# Reading a minibinder's interface with a DUF4258 protein

The target is a DUF4258 domain-containing protein from Alphaproteobacteria: MFRRFGSGRDRLEDLERVEVLARDRFRLDADDLVLVSEDQGTRPGYPPLETNVIFWRGAERYRFRIFSPLAEVGAADLPVAWLLPALKDDGDGECC

The starting design is a 72-residue minibinder: SHEIRRMIRTLERRFSSLKNAMALLKATIRAARKSPGWTEELAENLYDLYNMIADAMNMTIDMIQMLKRMLQ

Here is the predicted structure of the unmutated complex.
Amino acid sequence: MFRRFGSGRDRLEDLERVEVLARDRFRLDADDLVLVSEDQGTRPGYPPLETNVIFWRGAERYRFRIFSPLAEVGAADLPVAWLLPALKDDGDGECC
Amino acid sequence: SHEIRRMIRTLERRFSSLKNAMALLKATIRAARKSPGWTEELAENLYDLYNMIADAMNMTIDMIQMLKRMLQ
Repeated sequence: MFRRFGSGRDRLEDLERVEVLARDRFRLDADDLVLVSEDQGTRPGYPPLETNVIFWRGAERYRFRIFSPLAEVGAADLPVAWLLPALKDDGDGECC
Repeated sequence: SHEIRRMIRTLERRFSSLKNAMALLKATIRAARKSPGWTEELAENLYDLYNMIADAMNMTIDMIQMLKRMLQ
């Protein structure tokens, strides 16, 4: 098992915190799934950490990326609520 | 075709099961944080499990999307 920076406890707390931020912003129900992950960035120059948020409302999947580590994400980093249609993440949104 | 639609329905049932598993895992994490057995090793294992289920869910959705495109 490779060694990790930071603690797993802190990462789990940050996952929940960002999930709550997304649920509040997009008015998600308790049954709507939210997935939060921290991934390696792909921007040239250096490999900064990025936060990816995926959520569902019914059958519709939405995704956005924040170019910050999970621990640094705050409410101001999330897209504004009225941008929701632009966040659709799949061919279903374009085809239908 | 009706075979592709049947496959989609099967995958949607799989997604529903994974969604339930993720909900249970999130509840388990919340309970585990309050327990005397909350350790860094447990938290890392739960974080790994979270990511495994999330990856499976995304793969299932990608398969559903591919099949829906085949219907067009």

The binder's two helices and connecting loop lie across a site with two parts. The target's helical part includes G8, R9, L12, L15, E16 and E19, while its strands and neighbouring loop present L33, V34, L35, V36, W56 and R61. All structures and binding outcomes here are computed predictions, and none has been measured.

Each variant is made from, and compared with, the running best, initially the starting design. Residues belong to the binder unless marked as the target's.

## The two helices and their connecting loop

Q: M22 rests against target L33 and L35, and D62 forms a salt bridge with target R61. What's the verdict on M22→Q/D62→G?

A: Unfavourable, with far weaker predicted binding. The variant has no reliably modelled placement. A polar group on the leucine patch, a lost charge pair and a helix-loosening glycine could each contribute.

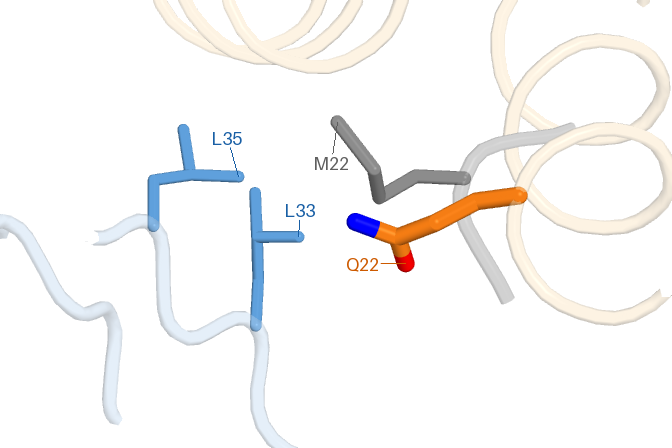
M22→Q is shown with the old side chain in gray, the new one in orange, and target L33 and L35 in blue. Only one of the repeated predictions is pictured each time, with dashes for its possible hydrogen bonds; the text follows the consensus of the predictions, so the two can differ.

Q: K68 only grazes target D92. Would K68→N help or hurt the interaction?

A: Neither, really, in the prediction. N68 has no lasting target contact, and there was probably little to lose. The mutation is not kept.

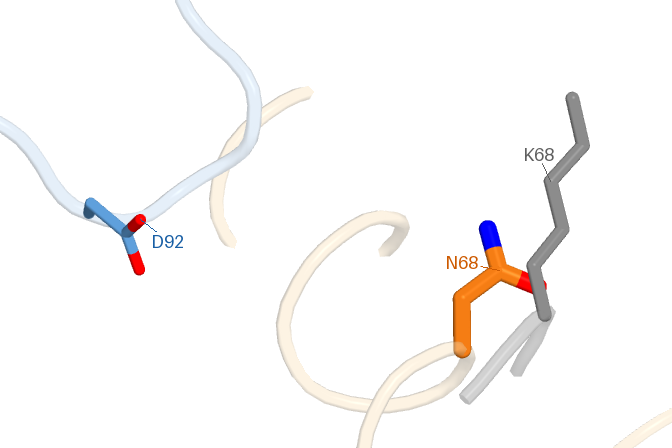
K68→N is shown near target D92.

Q: I29 sits against target L12. Does I29→M leave binding intact?

A: No, it impairs predicted binding. M29 still meets target L12, so the contacts alone don't explain the drop.

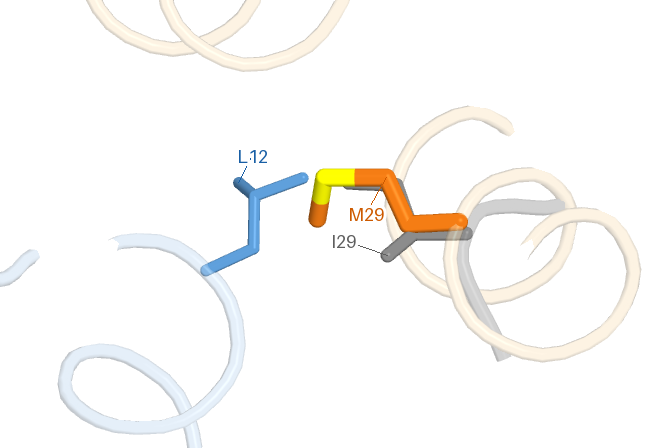
I29→M is shown beside target L12.

Q: E40 touches target S7, hydrogen-bonds to the target's G8 backbone and pairs with target R9. Y50 lies against target L15 and hydrogen-bonds to the target's V36 backbone. What's the verdict on E40→Y/Y50→M?

A: Unfavourable: binding is expected to be much weaker. No dependable bound arrangement emerges. Methionine lacks tyrosine's hydrogen-bonding hydroxyl, and a ring at 40 may fit poorly, but their effects cannot be separated.

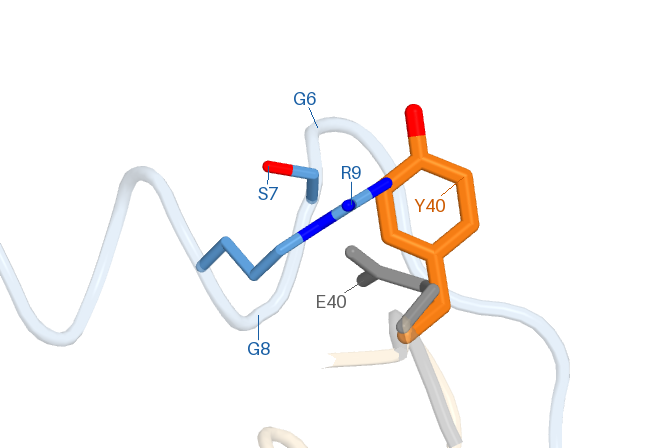
E40→Y is shown with target G6, S7, G8 and R9, with the variant laid onto the earlier design's pose.

Q: Near E40 and its partners, target S7 to R9, Y47 covers target R11, L12 and L15. Would E40→F/Y47→R help or hurt?

A: Hurt, and badly, by prediction. The binder's position becomes uncertain. Phenylalanine cannot make glutamate's polar contacts, and arginine brings charge toward the target's leucines and R11, so either could be responsible.

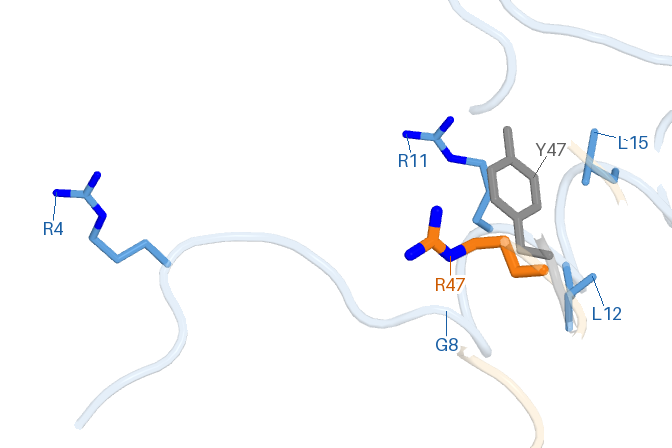
Y47→R is shown among target R4, G8, R11, L12 and L15.

Q: R33 forms a salt bridge with target E16, while T39, in the loop, brushes target R9. Does R33→H/T39→Q leave binding intact?

A: No, modelled binding weakens. H33 leans on target E13, and Q39 finds no steady partner. The lost salt bridge is a likely cause, since histidine is shorter and mostly uncharged, though Q39 may contribute.

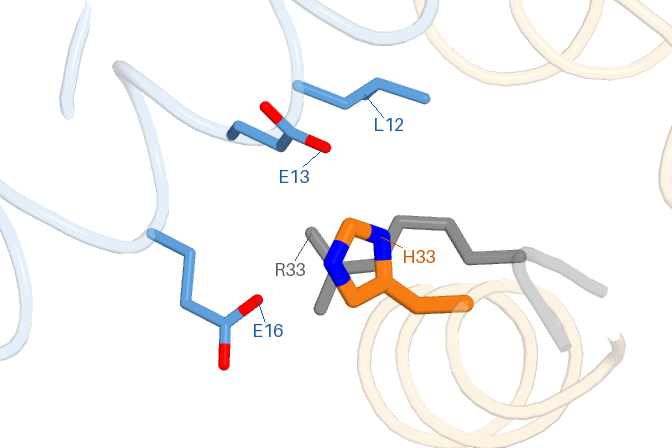
R33→H is shown with target L12, E13 and E16.

Q: L46, on the second helix, only just reaches target L12. What's the verdict on L46→F?

A: Neutral. Predicted binding is about the same. F46 makes equally marginal contact, suggesting that the added bulk stays outside the interface. It is not carried forward.

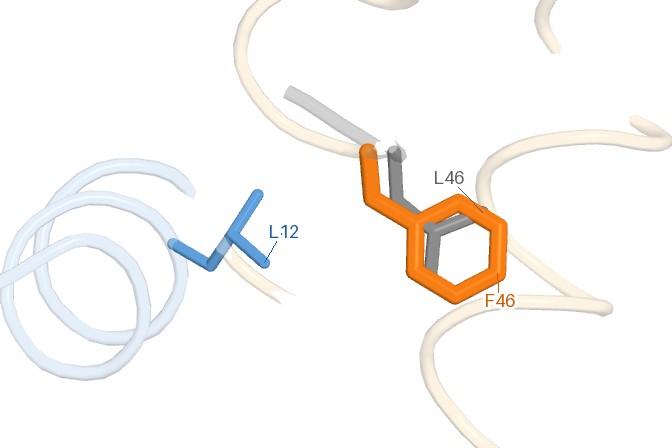
L46→F is shown near target L12.

Q: K26 pairs with target E19 and hydrogen-bonds to the target's V34 backbone, close to the like charge of target R23. A43 nestles against target G8 and R9. Would K26→A/A43→F help or hurt?

A: Hurt, with a large predicted loss. No trustworthy placement results. Alanine cannot supply lysine's polar links, and phenylalanine may be too large for the space at 43.

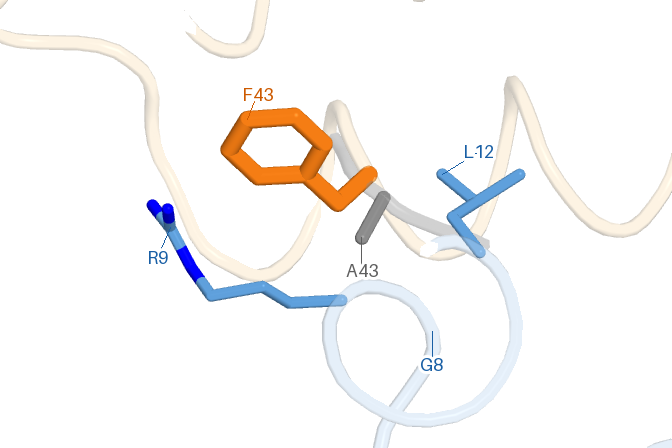
A43→F is shown with target G8, R9 and L12.

Q: T39 and L46 lightly touch target R9 and L12, respectively. Does T39→S/L46→F leave binding intact?

A: Yes, essentially untouched in the model. Both contacts stay faint, as expected of peripheral positions. E40 gains a hydrogen bond to the target's R9 backbone without evident benefit. The starting design remains the running best.

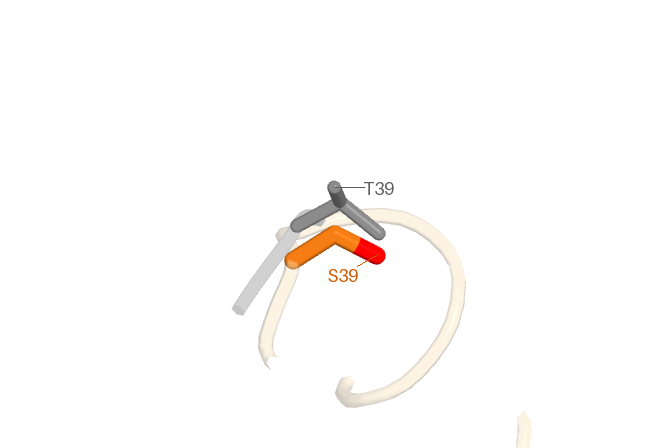
T39→S is shown with no target residue close enough to be drawn.

## The target's leucines and their polar borders

Q: I29 contacts target L12, and M57 contacts target L33. What's the verdict on I29→H/M57→I?

A: Favourable: predicted binding improves greatly. H29 stays against target L12, while I57 reaches target L33, L35 and W56. Elsewhere, F15 gains contact with target L33, K26 settles against target E19, and R33 adds a salt bridge to target E13. Branched isoleucine may fill the hydrophobic patch better, but neither mutation is tested alone. Both enter the running best.

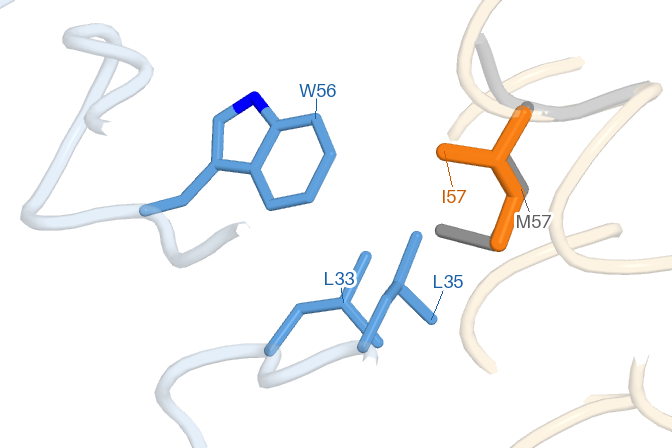
M57→I is shown with target L33, L35 and W56.

Q: R30 skims target E16, and A43 lies against target G8 and R9. Would R30→Y/A43→E help or hurt?

A: Hurt, according to the prediction. Y30 has no stable contact. E43 bonds to the side chain and backbone of target R11 but sits beside the like charge of target D10. Farther away, F15 loses target W56, and M22 loses target L33 and L35. The binder seems to shift, gaining local contacts at the expense of hydrophobic ones.

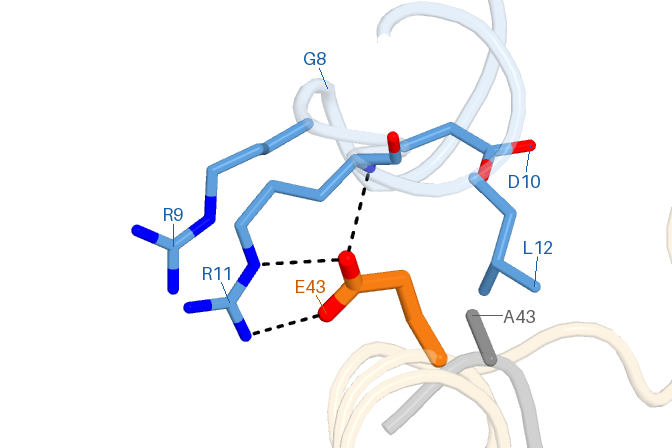
A43→E is shown with target G8, R9, D10, R11 and L12.

Q: M22 spans target L33 and L35. Does M22→L leave binding intact?

A: No, computed binding is weaker. L22 hardly reaches either leucine, and K26 loses its packing against target E19 and its hydrogen bond to the target's V34 backbone. Hydrophobicity alone appears insufficient, and methionine's length and flexibility probably matter too.

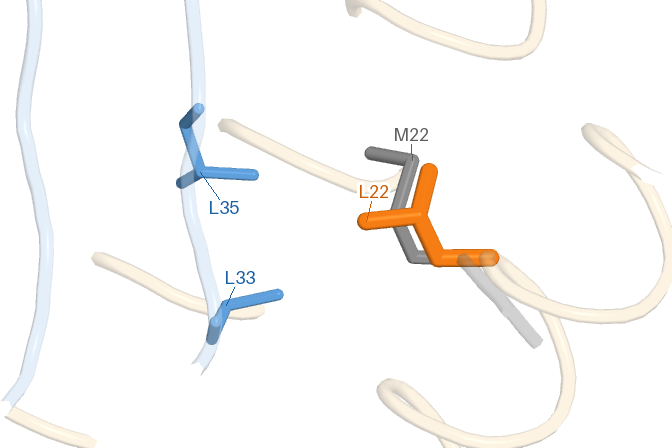
M22→L is shown beside target L33 and L35.

Q: E40 hydrogen-bonds to target S7 and G8 and pairs with target R9, while A43 touches the latter two. What's the verdict on E40→D/A43→G?

A: Unfavourable, with weaker predicted binding. D40 holds no steady contact, and G43 merely grazes target L12. Although H29 and R33 pick up target D10, F15 loses target W56 and M22 loses both leucines. Shortening these side chains may unseat the binder, and glycine may also loosen its helix.

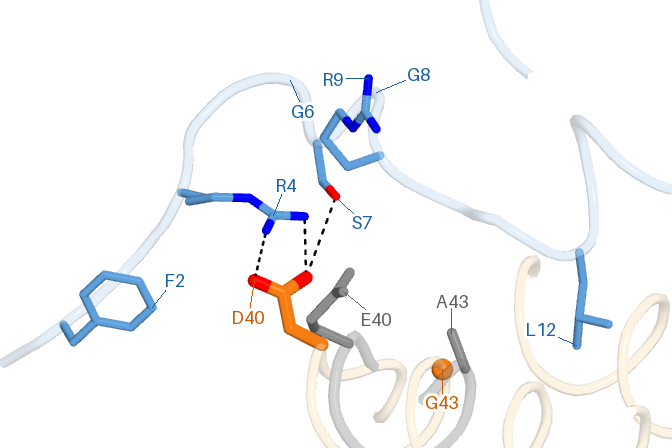
E40→D/A43→G is shown with nearby target residues including S7, G8, R9 and L12.

## Around target W56

Q: The binder's I61 lies against the target's W56 and R61. Would I61→F help or hurt?

A: Help: predicted binding strengthens. F61 keeps the same partners, and its flat ring plausibly fits better against tryptophan and arginine's planar charged group. The gain comes even though F15 and M22 lose target L33 and Q65 loses a hydrogen bond to target R61. F61 joins the running best.

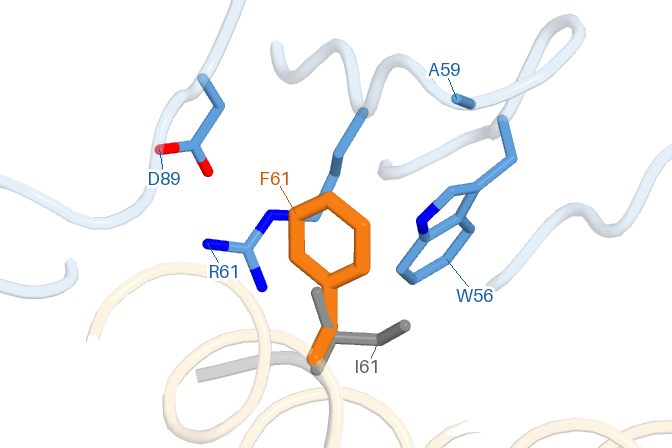
I61→F is shown with target W56, A59, R61 and D89.

Q: M22 now rests on target L35, and F61 on target W56 and R61. Does M22→R/F61→L leave binding intact?

A: No, it severely impairs predicted binding. R22 keeps target L35, pairs with target E19 and hydrogen-bonds to the target's V34 backbone. However, L61 retains only target W56, F15 loses that tryptophan, and K19 loses target D31 and L33. Charge at the hydrophobic patch, removal of the ring, or both may outweigh the new bonds.

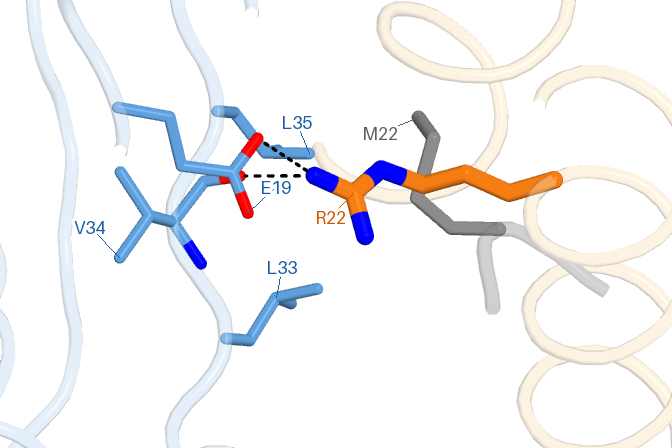
M22→R is shown with target E19, L33, V34 and L35.

Q: F61 meets target W56 and R61, whereas M70 has no consistent partner. What's the verdict on F61→H/M70→A?

A: Neutral, with little change in modelled binding. H61 keeps both partners and adds a hydrogen bond to target W56, while A70 stays out of contact. This supports the idea that a flat ring matters at 61. Neither mutation is kept.

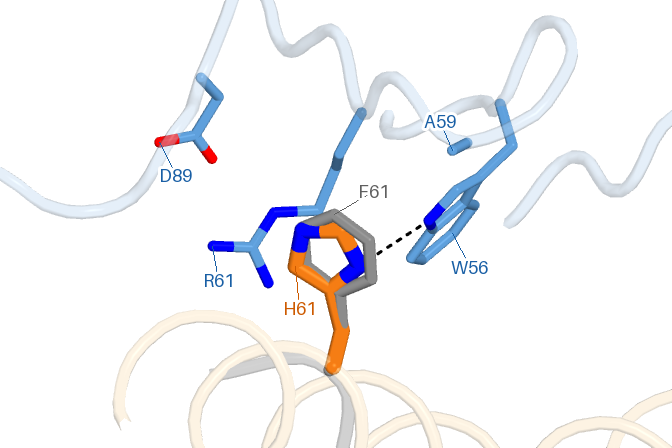
F61→H is shown with target W56, A59, R61 and D89.

## The target's N-terminal segment

Q: E40 engages target S7, G8 and R9, and E44 lies against target R4. Would E40→Q/E44→D help or hurt?

A: Neither, really, as computed. Q40 touches target F5 and hydrogen-bonds to the target's R9 backbone, while D44 has no steady contact. Glutamine matches glutamate's reach, so its new contacts may compensate for the lost salt bridge. The running best is unchanged.

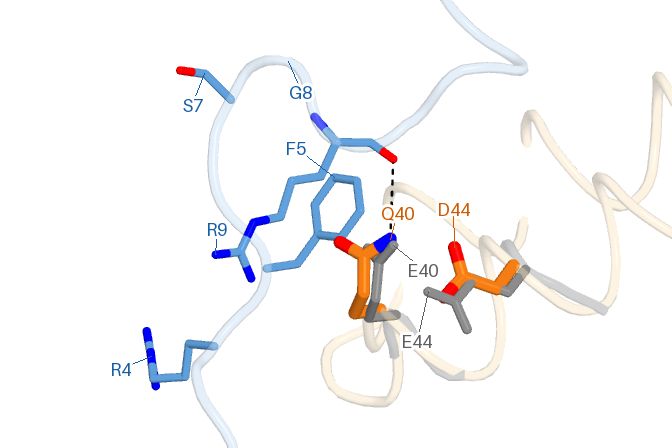
E40→Q/E44→D is shown with target R4, F5, S7, G8 and R9.

## The whole interface

The overall best carries I29→H/M57→I/I61→F and is predicted to bind far better than the start: SHEIRRMIRTLERRFSSLKNAMALLKATHRAARKSPGWTEELAENLYDLYNMIADAINMTFDMIQMLKRMLQ

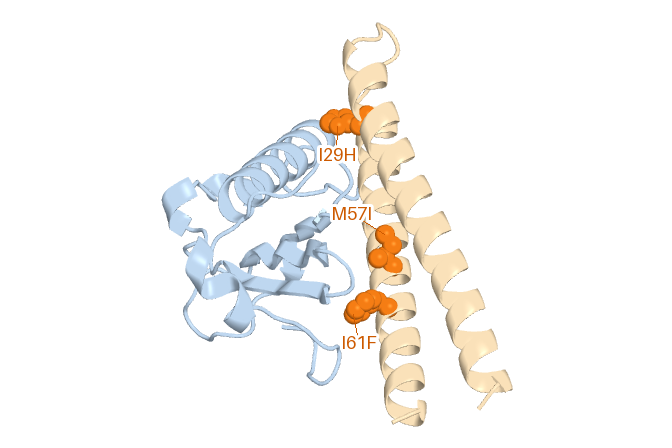
The final complex is shown with the target in pale blue, the binder in pale orange, and the side chains that differ from the start as orange spheres.

The predictions favour well-fitted hydrophobic cover over target L33, L35 and W56, supplied by F15, M22, A54 and I57. Position 22 appears to need a long, nonpolar side chain. Position 61 favours a ring against target W56 and R61, with histidine comparable to phenylalanine. I57 and H29 are supported only as a pair.

Over the target's helical part, the favoured design places H29, W38, Y47 and Y50 against target L12 and L15. K26 and R33 meet target glutamates, D62 meets target R61, and K19, K26 and Y50 hydrogen-bond to the target's backbone. Paired mutations suggest keeping alanine at 43 and a long polar residue, glutamate or glutamine, at 40.

The predictions argue against leucine at 22 and methionine at 29 and, less directly, against polar residues at 22, bulk or glycine at 43, and rings or a shorter chain at 40. The substitutions tried at peripheral positions 46 and 68 offer little. Variants that add salt bridges while giving up packing on the hydrophobic patch are predicted to bind more weakly.